# Fitting a helical minibinder to the transcriptional activator Mta

The site on the HTH-type transcriptional activator Mta posed a problem of mixed chemistry. Its helices presented leucine, isoleucine and phenylalanine side chains, interspersed with glutamines and charged residues. A 68-residue minibinder had to cover the oily patches without stranding polar groups away from water. None of the binders described here was made or assayed, and both structures and binding effects were computed.

Target sequence: MMAEWYVKDLSKITWVSVQTLHHYDRIDLLKPSVCLSNGYRIYSEKDLLRLQQIIALKFFGFELSQIKALLAGSAGAIEHFSVQAKLLEQKAMTRLDALKQMLRL

Starting binder: MKEIIEKIIKLIGGIIFYELFKELLKELRKASPEERKKILKRMEELGKLQHEFYEEGPEKFLEKIAKN

Modelled complex:
């Protein structure tokens, strides 16, 4: 019972425009799992999850070319995402502690 | 400092939305035909919440959710 979607249905579920999904296909960032003989594209459940990774990384501030490179790696984007969150948190806390020491707080 | 905190919140939000979609996909695979309709609607609602989170910004979105 694996779900599959045409581009319009994926757009409705994810609130990503059809134009954006076409662009992602064109630049090989998110390609549909199946392309039918009539030209229609079918996206799978894994494509939906990959799209979620793209959305999160884009709004974090990565460029699409960077996202493509990150997702081409062996580790999933969620694992990379978690590592980046820990590093940012640690840097913020270290900087706050340093400022407190300089101000004798 | 404010910029770093906002990026951390966006990152955590992204992880949460990804995991929620993953959970809904697991439920969809187990669902009866009648249940599938409800789960697909919940996925659409989750997608809308994600869109609002990123369009409004984390702070404004969280204020809105806290009122409910």
């Amino acid at each position: 019972m694996m779900a599959e979607w045409y581009v319009k249905d994926l757009s409705k579920i994810t609130w990503v425009s059809v134009q954006t999904l076409h662009h992602y296909d064109r630049i090989d960032l998110l390609k549909p799992s199946v392309c039918l003989s009539n030209g229609y594209r079918i996206y799978s459940e894994k494509d939906l999850l990959r799209l979620q990774q793209i959305i999160a990384l884009k709004f974090f501030g990565f460029e699409l070319s960077q996202i493509k490179a990150l997702l081409a790696g062996s580790a999933g984007a969620i694992e990379h995402f978690s590592v980046q969150a820990k590093l940012l948190e640690q840097k913020a806390m270290t900087r706050l502690d340093a400022l407190k020491q300089m101000l004798r707080l | 400092m404010k910029e770093i905190i906002e990026k951390i919140i966006k990152l955590i939000g992204g992880i949460i939305f990804y995991e929620l979609f993953k959970e809904l996909l697991k439920e969809l695979r187990k669902a009866s035909p009648e249940e599938r309709k409800k789960i697909l609607k919940r996925m659409e609602e989750l997608g809308k919440l994600q869109h609002e989170f990123y369009e409004e910004g984390p702070e404004k979105f969280l204020e809105k959710i806290a009122k409910n």

The binder's first helix ran from the target's Phe59 and Phe60, past Phe81 and Leu49, to Glu45. Its second helix faced the target's Lys12, Ile13, Trp15 and Ile55. Mutations always refer to the binder, and each variant was compared with the parent sequence, the best design up to that point.

## The two contact helices and the third helix

For I15M+F21T+R29L+K48F, the predicted consequence was a large loss of binding. No reliable pose emerged, leaving only the old contacts to interpret. Binder Ile15 had rested on target Ile78 and Phe81, Phe21 on target Leu48 and Gln52, and Lys48 on target Trp15, while Arg29 had paired with target Glu45. Disturbing so much together may have been too costly.

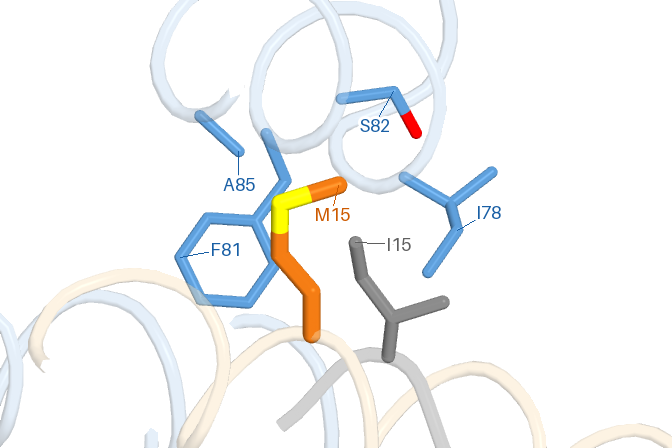
I15M overlaid on the parent pose near target Ile78 and Phe81, with the old side chain gray, the new one orange and target residues blue. Only one of the repeated predictions is pictured each time, with dashes for its possible hydrogen bonds; only those that persist from model to model count as bonds in the text.

Incorporating I8Y+I15D+M43Q+K48V was predicted to reduce affinity sharply, again without a dependable pose. Binder Ile15 had faced hydrophobic residues, and Met43 had lain against target Trp5 and Ile13. Polar replacements in such places would shed water with little compensation, a plausible but unisolated cause.

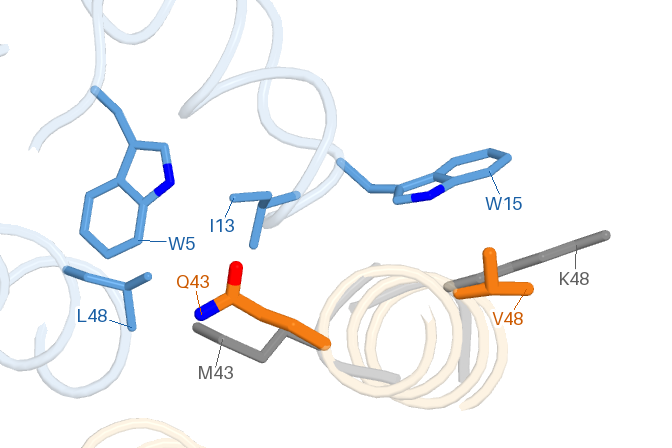
M43Q and K48V overlaid on the parent pose beside target Trp5, Ile13, Trp15 and Leu48.

With E27Q+L62W installed, the design was predicted to be a superior binder, and it became the parent sequence. Neither position touched the target consistently before or after, so direct contacts did not explain the gain. The pose shifted, however: binder Phe21 moved from target Leu48 to Ile13, and binder Leu25 took up Leu48.

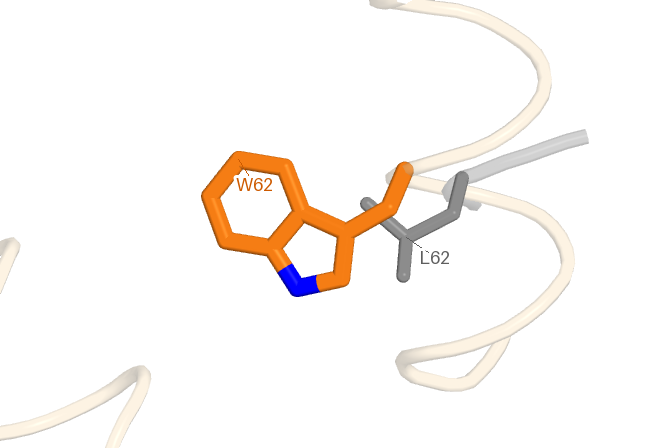
L62W, with no target residue close enough to be drawn.

## Along the first helix

The I12D+K22H variant underperformed the parent sequence in predicted binding. Binder Asp12 gained a salt bridge to target Arg95 and contact with Leu88, but His22 lost the lysine's bridge to target Glu79. Binder Ile15 and Tyr18 also left target Ile78. A new ion pair was evidently no guarantee of improvement.

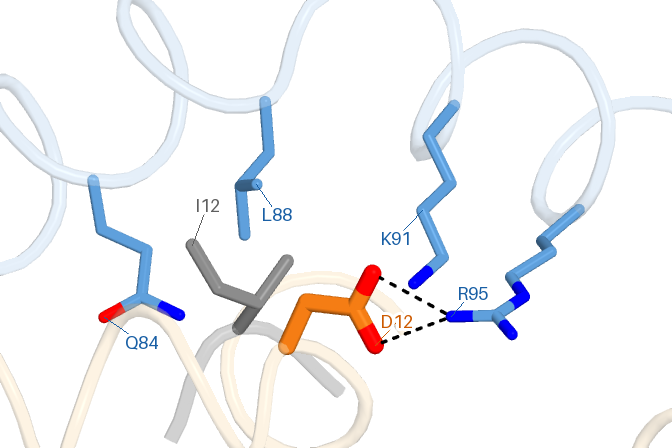
I12D near target Leu88, Lys91 and Arg95, with the old binder overlaid on the new pose.

K10M+L11F made essentially no difference to computed binding, and the parent sequence was retained. Binder Phe11 kept the leucine's contact with target Phe60 and reached Ala56, Leu57 and Phe81, while Met10, like the lysine, only grazed target Phe59. The patch seemed to accommodate a ring, although binder Lys7 lost its contact with Phe60.

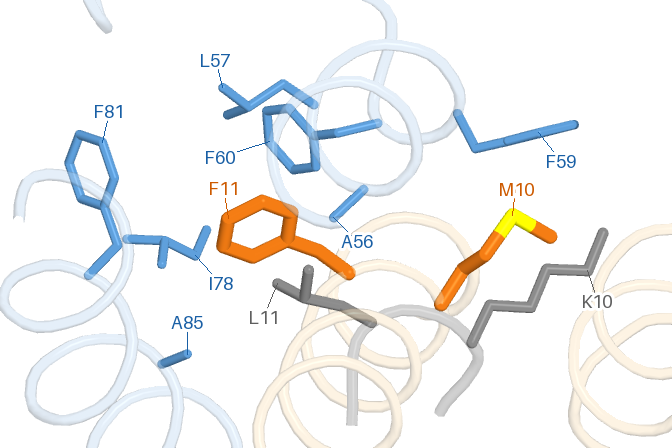
L11F and K10M beside target Ala56, Leu57, Phe59, Phe60 and Phe81.

Introducing I8N+E19R+F21Q+K22R lowered the predicted affinity. Binder Arg22 preserved the bridge to target Glu79, and Arg19 made no lasting contact. Gln21 still met target Gln52 but lost Ile13, suggesting that a polar amide replaced the ring's hydrophobic surface poorly.

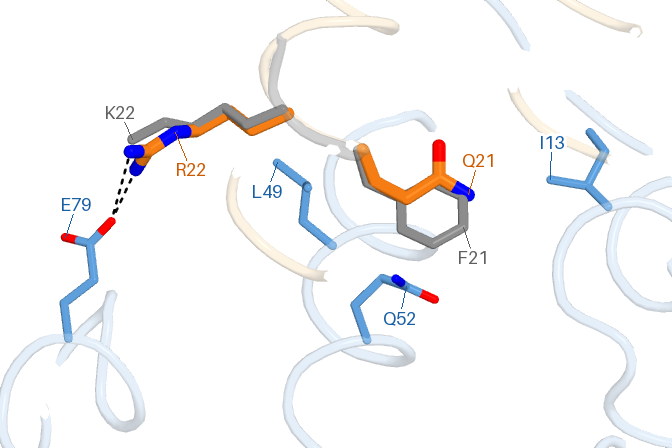
F21Q and K22R near target Ile13, Leu49, Gln52 and Glu79, with the old binder overlaid on the new pose.

With I9E+K10N+I12E+R42K in place, the design was modelled as a stronger binder, and these mutations were carried forward. Where the lysine had hardly reached target Phe59, binder Asn10 lay against it and hydrogen-bonded to its backbone. The other new residues made no persistent contact. The hydrogen bond may have helped, as may replacing little-used isoleucines with soluble glutamates.

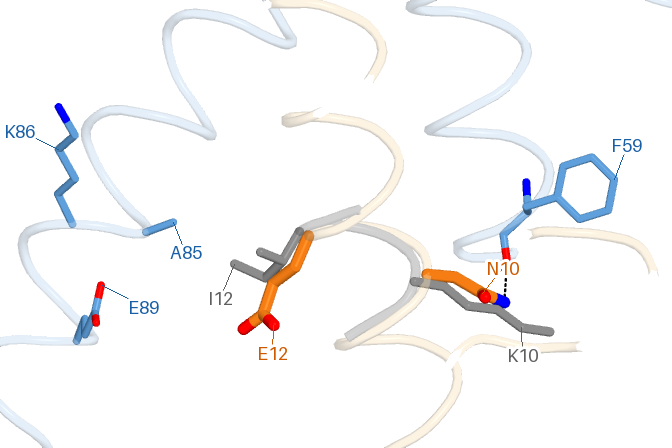
I12E and K10N near target Phe59, Ala85, Lys86 and Glu89.

## The target's aromatic patch and its surroundings

The N10A+L11M+Y18I+F21L variant fell far below the parent sequence in predicted binding. Binder Ala10 could not make the backbone hydrogen bond, and Met11 lost target Phe81. Ile18 gave up target Leu49, Ile78 and Glu79, while Leu21 traded target Ile13 for Leu48 and Leu49. Hydrophobic character alone apparently could not replace the original shapes and polar groups.

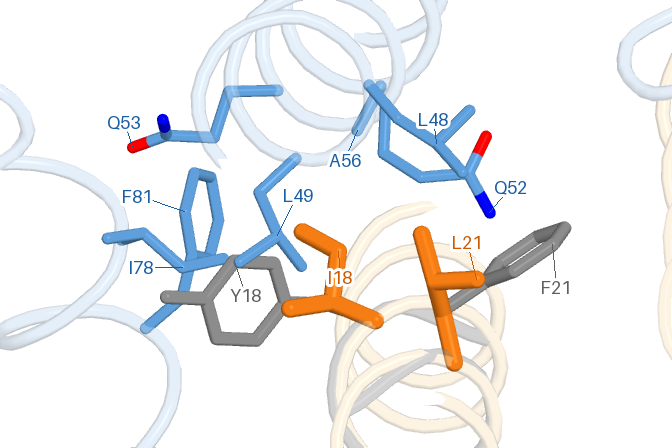
Y18I and F21L among target Leu48, Leu49, Gln52, Gln53, Ile78 and Phe81, with the old binder overlaid on the new pose.

For N10M+L11R+F17R+R29A, the computed result was a steep loss, with no trustworthy pose. Binder Leu11 had contacted target Phe60 and Phe81, where burying an arginine's charge would probably be costly. The side chains that bonded to the target's Phe59 backbone and Glu45 were removed too.

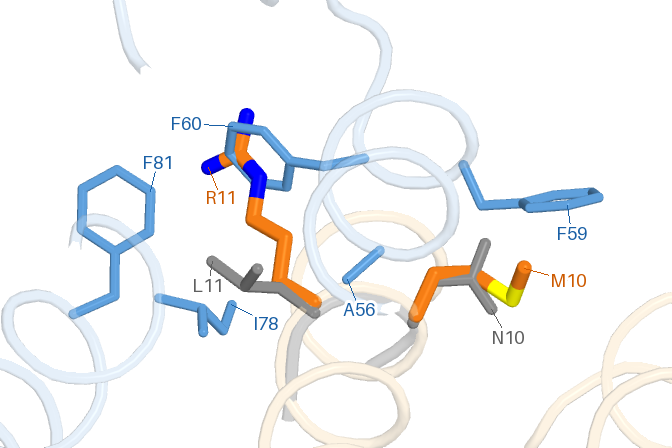
L11R and N10M overlaid on the parent pose near target Phe59, Phe60 and Phe81.

Incorporating I15F+Y54R was predicted to weaken binding greatly. Binder Phe15 contacted target Ala56 and Phe60 instead of the isoleucine's partners, Ile78, Phe81 and Ser82. Arg54 kept target Ile55 but lost Phe59, and binder Asn10 lost its hydrogen bond. The bulkier ring may have forced a rearrangement, though the arginine could equally have contributed.

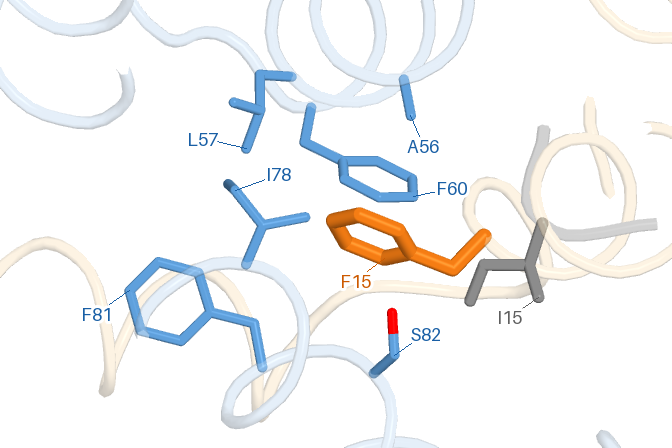
I15F among target Ala56, Phe60, Ile78, Phe81 and Ser82.

Carrying N10I+L11A+G13V+E19I, the design was expected to be a much poorer binder. Binder Ile10 touched target Phe59 without hydrogen bonding, and the short Ala11 no longer reached target Phe81. Ile19 removed a negative charge near target Glu79, but any relief from repulsion was apparently outweighed.

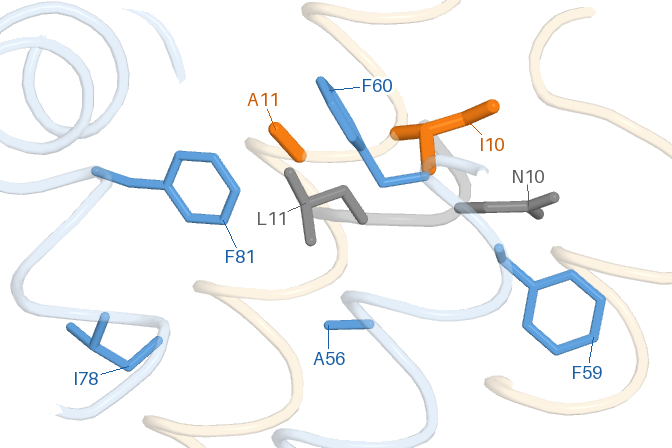
L11A and N10I beside target Phe59, Phe60 and Phe81.

The K7S+Y18N+F21I+Y54H variant trailed the parent sequence badly in predicted binding and gave no credible pose. Binder Tyr18 had spanned target Leu49, Gln53, Ile78 and Glu79, Phe21 had met target Ile13 and Gln52, and Tyr54 had covered target Ile55 and Phe59. Smaller replacements probably left these surfaces poorly covered.

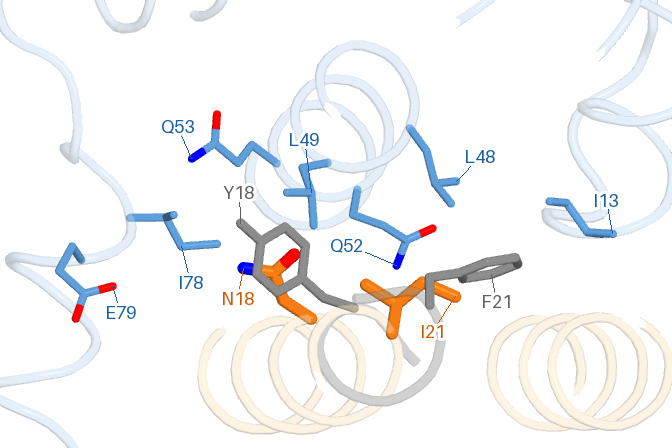
Y18N and F21I near target Ile13, Leu49, Gln52, Gln53 and Ile78.

## The target's N-terminal region and the area around Gln52

N10W+K22Q+R29F+E44T brought a large predicted loss in complex formation. Binder Lys22, Arg29 and Glu44 had formed salt bridges with target Glu79, Glu45 and Lys12, respectively, and all were lost, along with the hydrogen bond from binder Asn10. Gln22 found a hydrogen bond to target Ser82, which seemingly could not repay the combined losses.

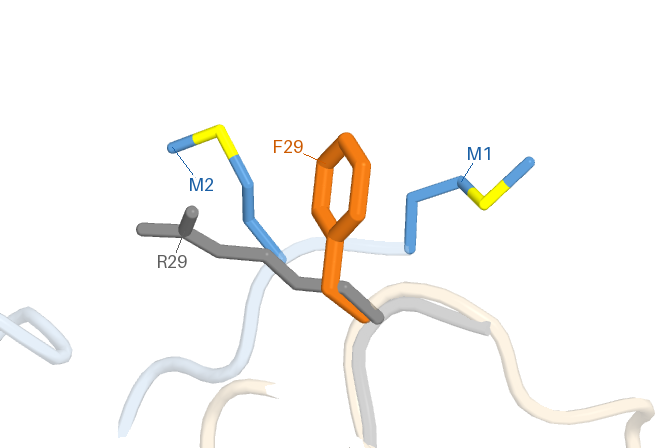
R29F beside target Met1 and Met2, with the old binder overlaid on the new pose.

Introducing L25K+R36E+Q50N+H51K cut the predicted affinity severely and left the pose uncertain. Binder Leu25 had nestled among target Trp5, Glu45, Leu48 and Leu49, a mostly nonpolar setting for a lysine. The variant also shortened binder Gln50, which had hydrogen-bonded to target Gln52, and replaced His51, which had rested on target Trp15.

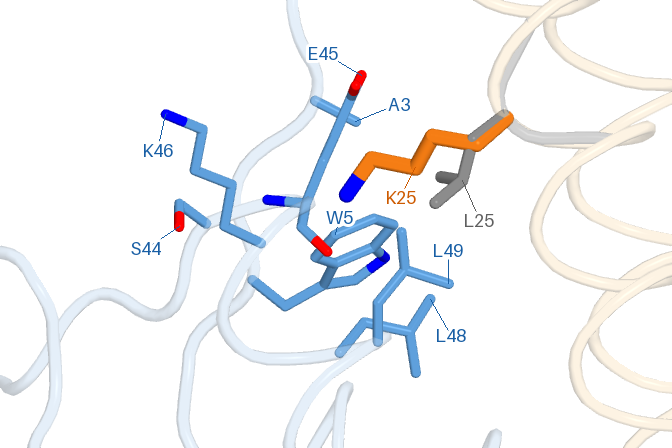
L25K overlaid on the parent pose near target Trp5, Glu45, Leu48 and Leu49.

With Y18F+F21M+G47M+K48V installed, the design was predicted to be a far inferior binder. Binder Phe18 kept most of the tyrosine's contacts, but Met21 left target Ile13 and Val48 scarcely reached target Trp15. Met47 now pressed on target Ile13, Thr14 and Gln52. Because binder Leu25 and Glu44 also lost contacts, the added bulk may have wedged the surfaces apart.

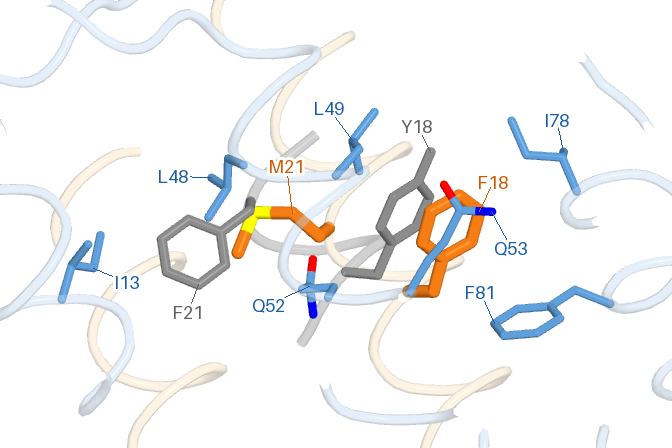
Y18F and F21M among target Ile13, Leu49, Gln52, Gln53 and Phe81.

## The second helix and both ends of the target

The I5E+F21Y+E45K+L46V variant outperformed the parent sequence in predicted binding and replaced it. Binder Tyr21 hydrogen-bonded to the backbone of target Ile13 and lay against Thr14, Leu48 and Gln52, so the ring was retained while its new hydroxyl found a partner. Binder Lys45 and Val46 both reached target Leu103, whereas Glu5 stayed clear of the target. Binder Glu9 also gained a bridge to target Arg95. No single mutation could be credited.

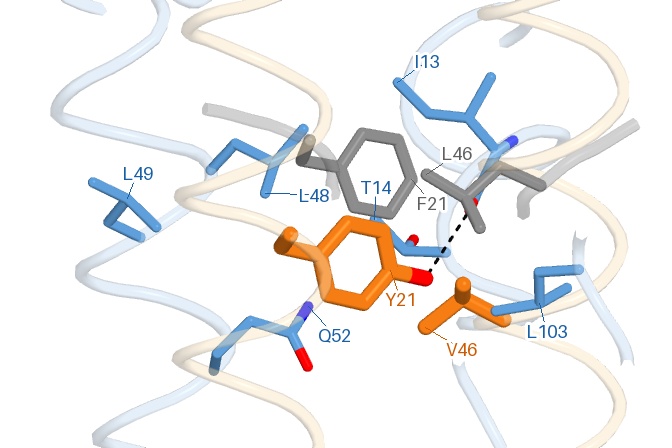
F21Y and L46V with target Ile13, Thr14, Leu48, Gln52 and Leu103.

For K7V+E19V+E44L+W62D, the modelled effect was a heavy loss of binding. In the parent sequence, binder Trp62 now lay on target Arg95 and Leu99, and Asp62 exchanged that packing for a salt bridge to Arg95. Leu44 still touched target Lys12 and Ile13 but without the ion pair, and Val7 only brushed target Phe60. Lost nonpolar packing was one plausible cause.

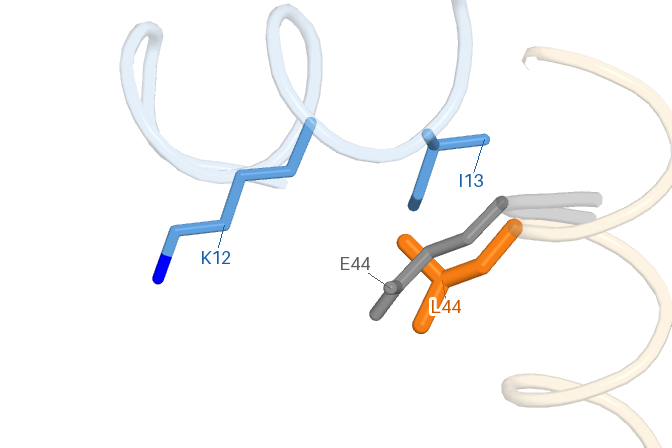
E44L beside target Lys12 and Ile13.

Incorporating E9Q+E23V+E44R+Y54F left predicted affinity about unchanged, so the parent sequence stood. Binder Phe54 kept target Ile55 and Phe59, suggesting that the hydroxyl was dispensable there. Gln9 lost bridges to target Lys91 and Arg95, and Arg44 lost the bridge to target Lys12 while still packing against it. Those ion pairs either mattered little or were offset, perhaps by binder Val23 meeting target Leu105.

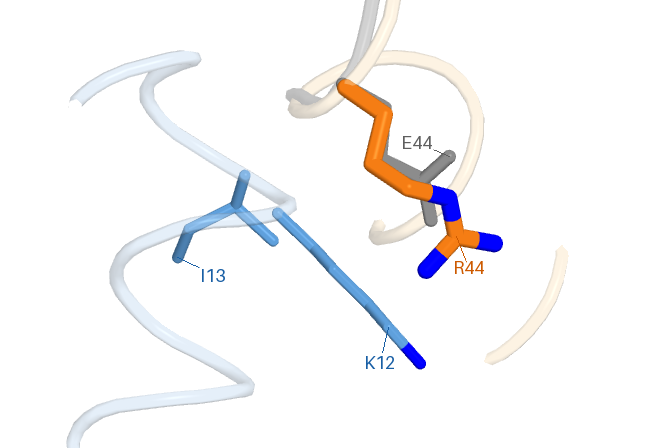
E44R beside target Lys12 and Ile13.

## What the target asks of a binder

The best design carried I5E+I9E+K10N+I12E+F21Y+E27Q+R42K+E45K+L46V+L62W. It was predicted to bind far better than the starting binder, with a confidently modelled interface.

Final binder: MKEIEEKIENLEGGIIFYELYKELLKQLRKASPEERKKILKKMEKVGKLQHEFYEEGPEKFWEKIAKN

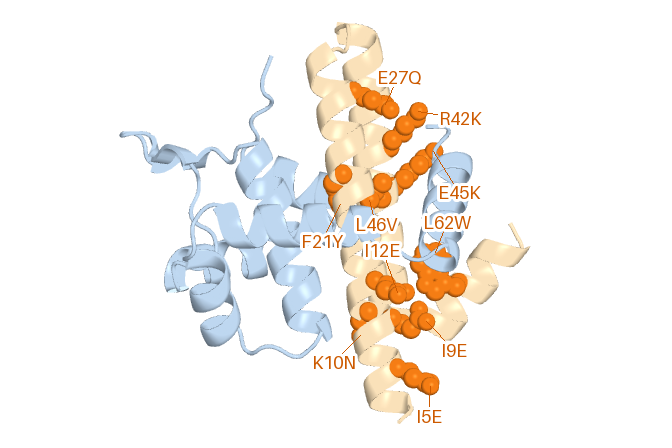
The final complex, with the target pale blue, the binder pale orange and side chains that differ from the start shown as orange spheres.

Because the mutations came in groups, each positional preference remains an inference. The predictions favored a largely hydrophobic face on the binder's first helix: leucine or phenylalanine at 11 against target Phe60, isoleucine at 15 against target Phe81, tyrosine at 18 near target Leu49 and Gln53, and leucine at 25 near target Trp5 and Leu48. They also favored side chains that both packed and hydrogen-bonded to the target's backbone, namely binder Asn10 at target Phe59 and binder Tyr21 at target Ile13.

Elsewhere, the models supported keeping binder Met43 against target Trp5 and Ile13, Lys48 and His51 against target Trp15, and tyrosine or phenylalanine at 54 against target Ile55 and Phe59. Binder Lys45, Val46 and Trp62 covered the target's C-terminal region around Leu99 and Leu103, and every variant replacing binder Lys22 or Arg29 was predicted to bind less well.

The predictions argued against charges at binder positions 11, 15 and 25, against removing the rings at 18 and 21, and against added bulk at 15 or 47. Salt bridges were an unreliable guide, and the computed preference was for well-fitted hydrophobic packing supported by well-placed hydrogen bonds.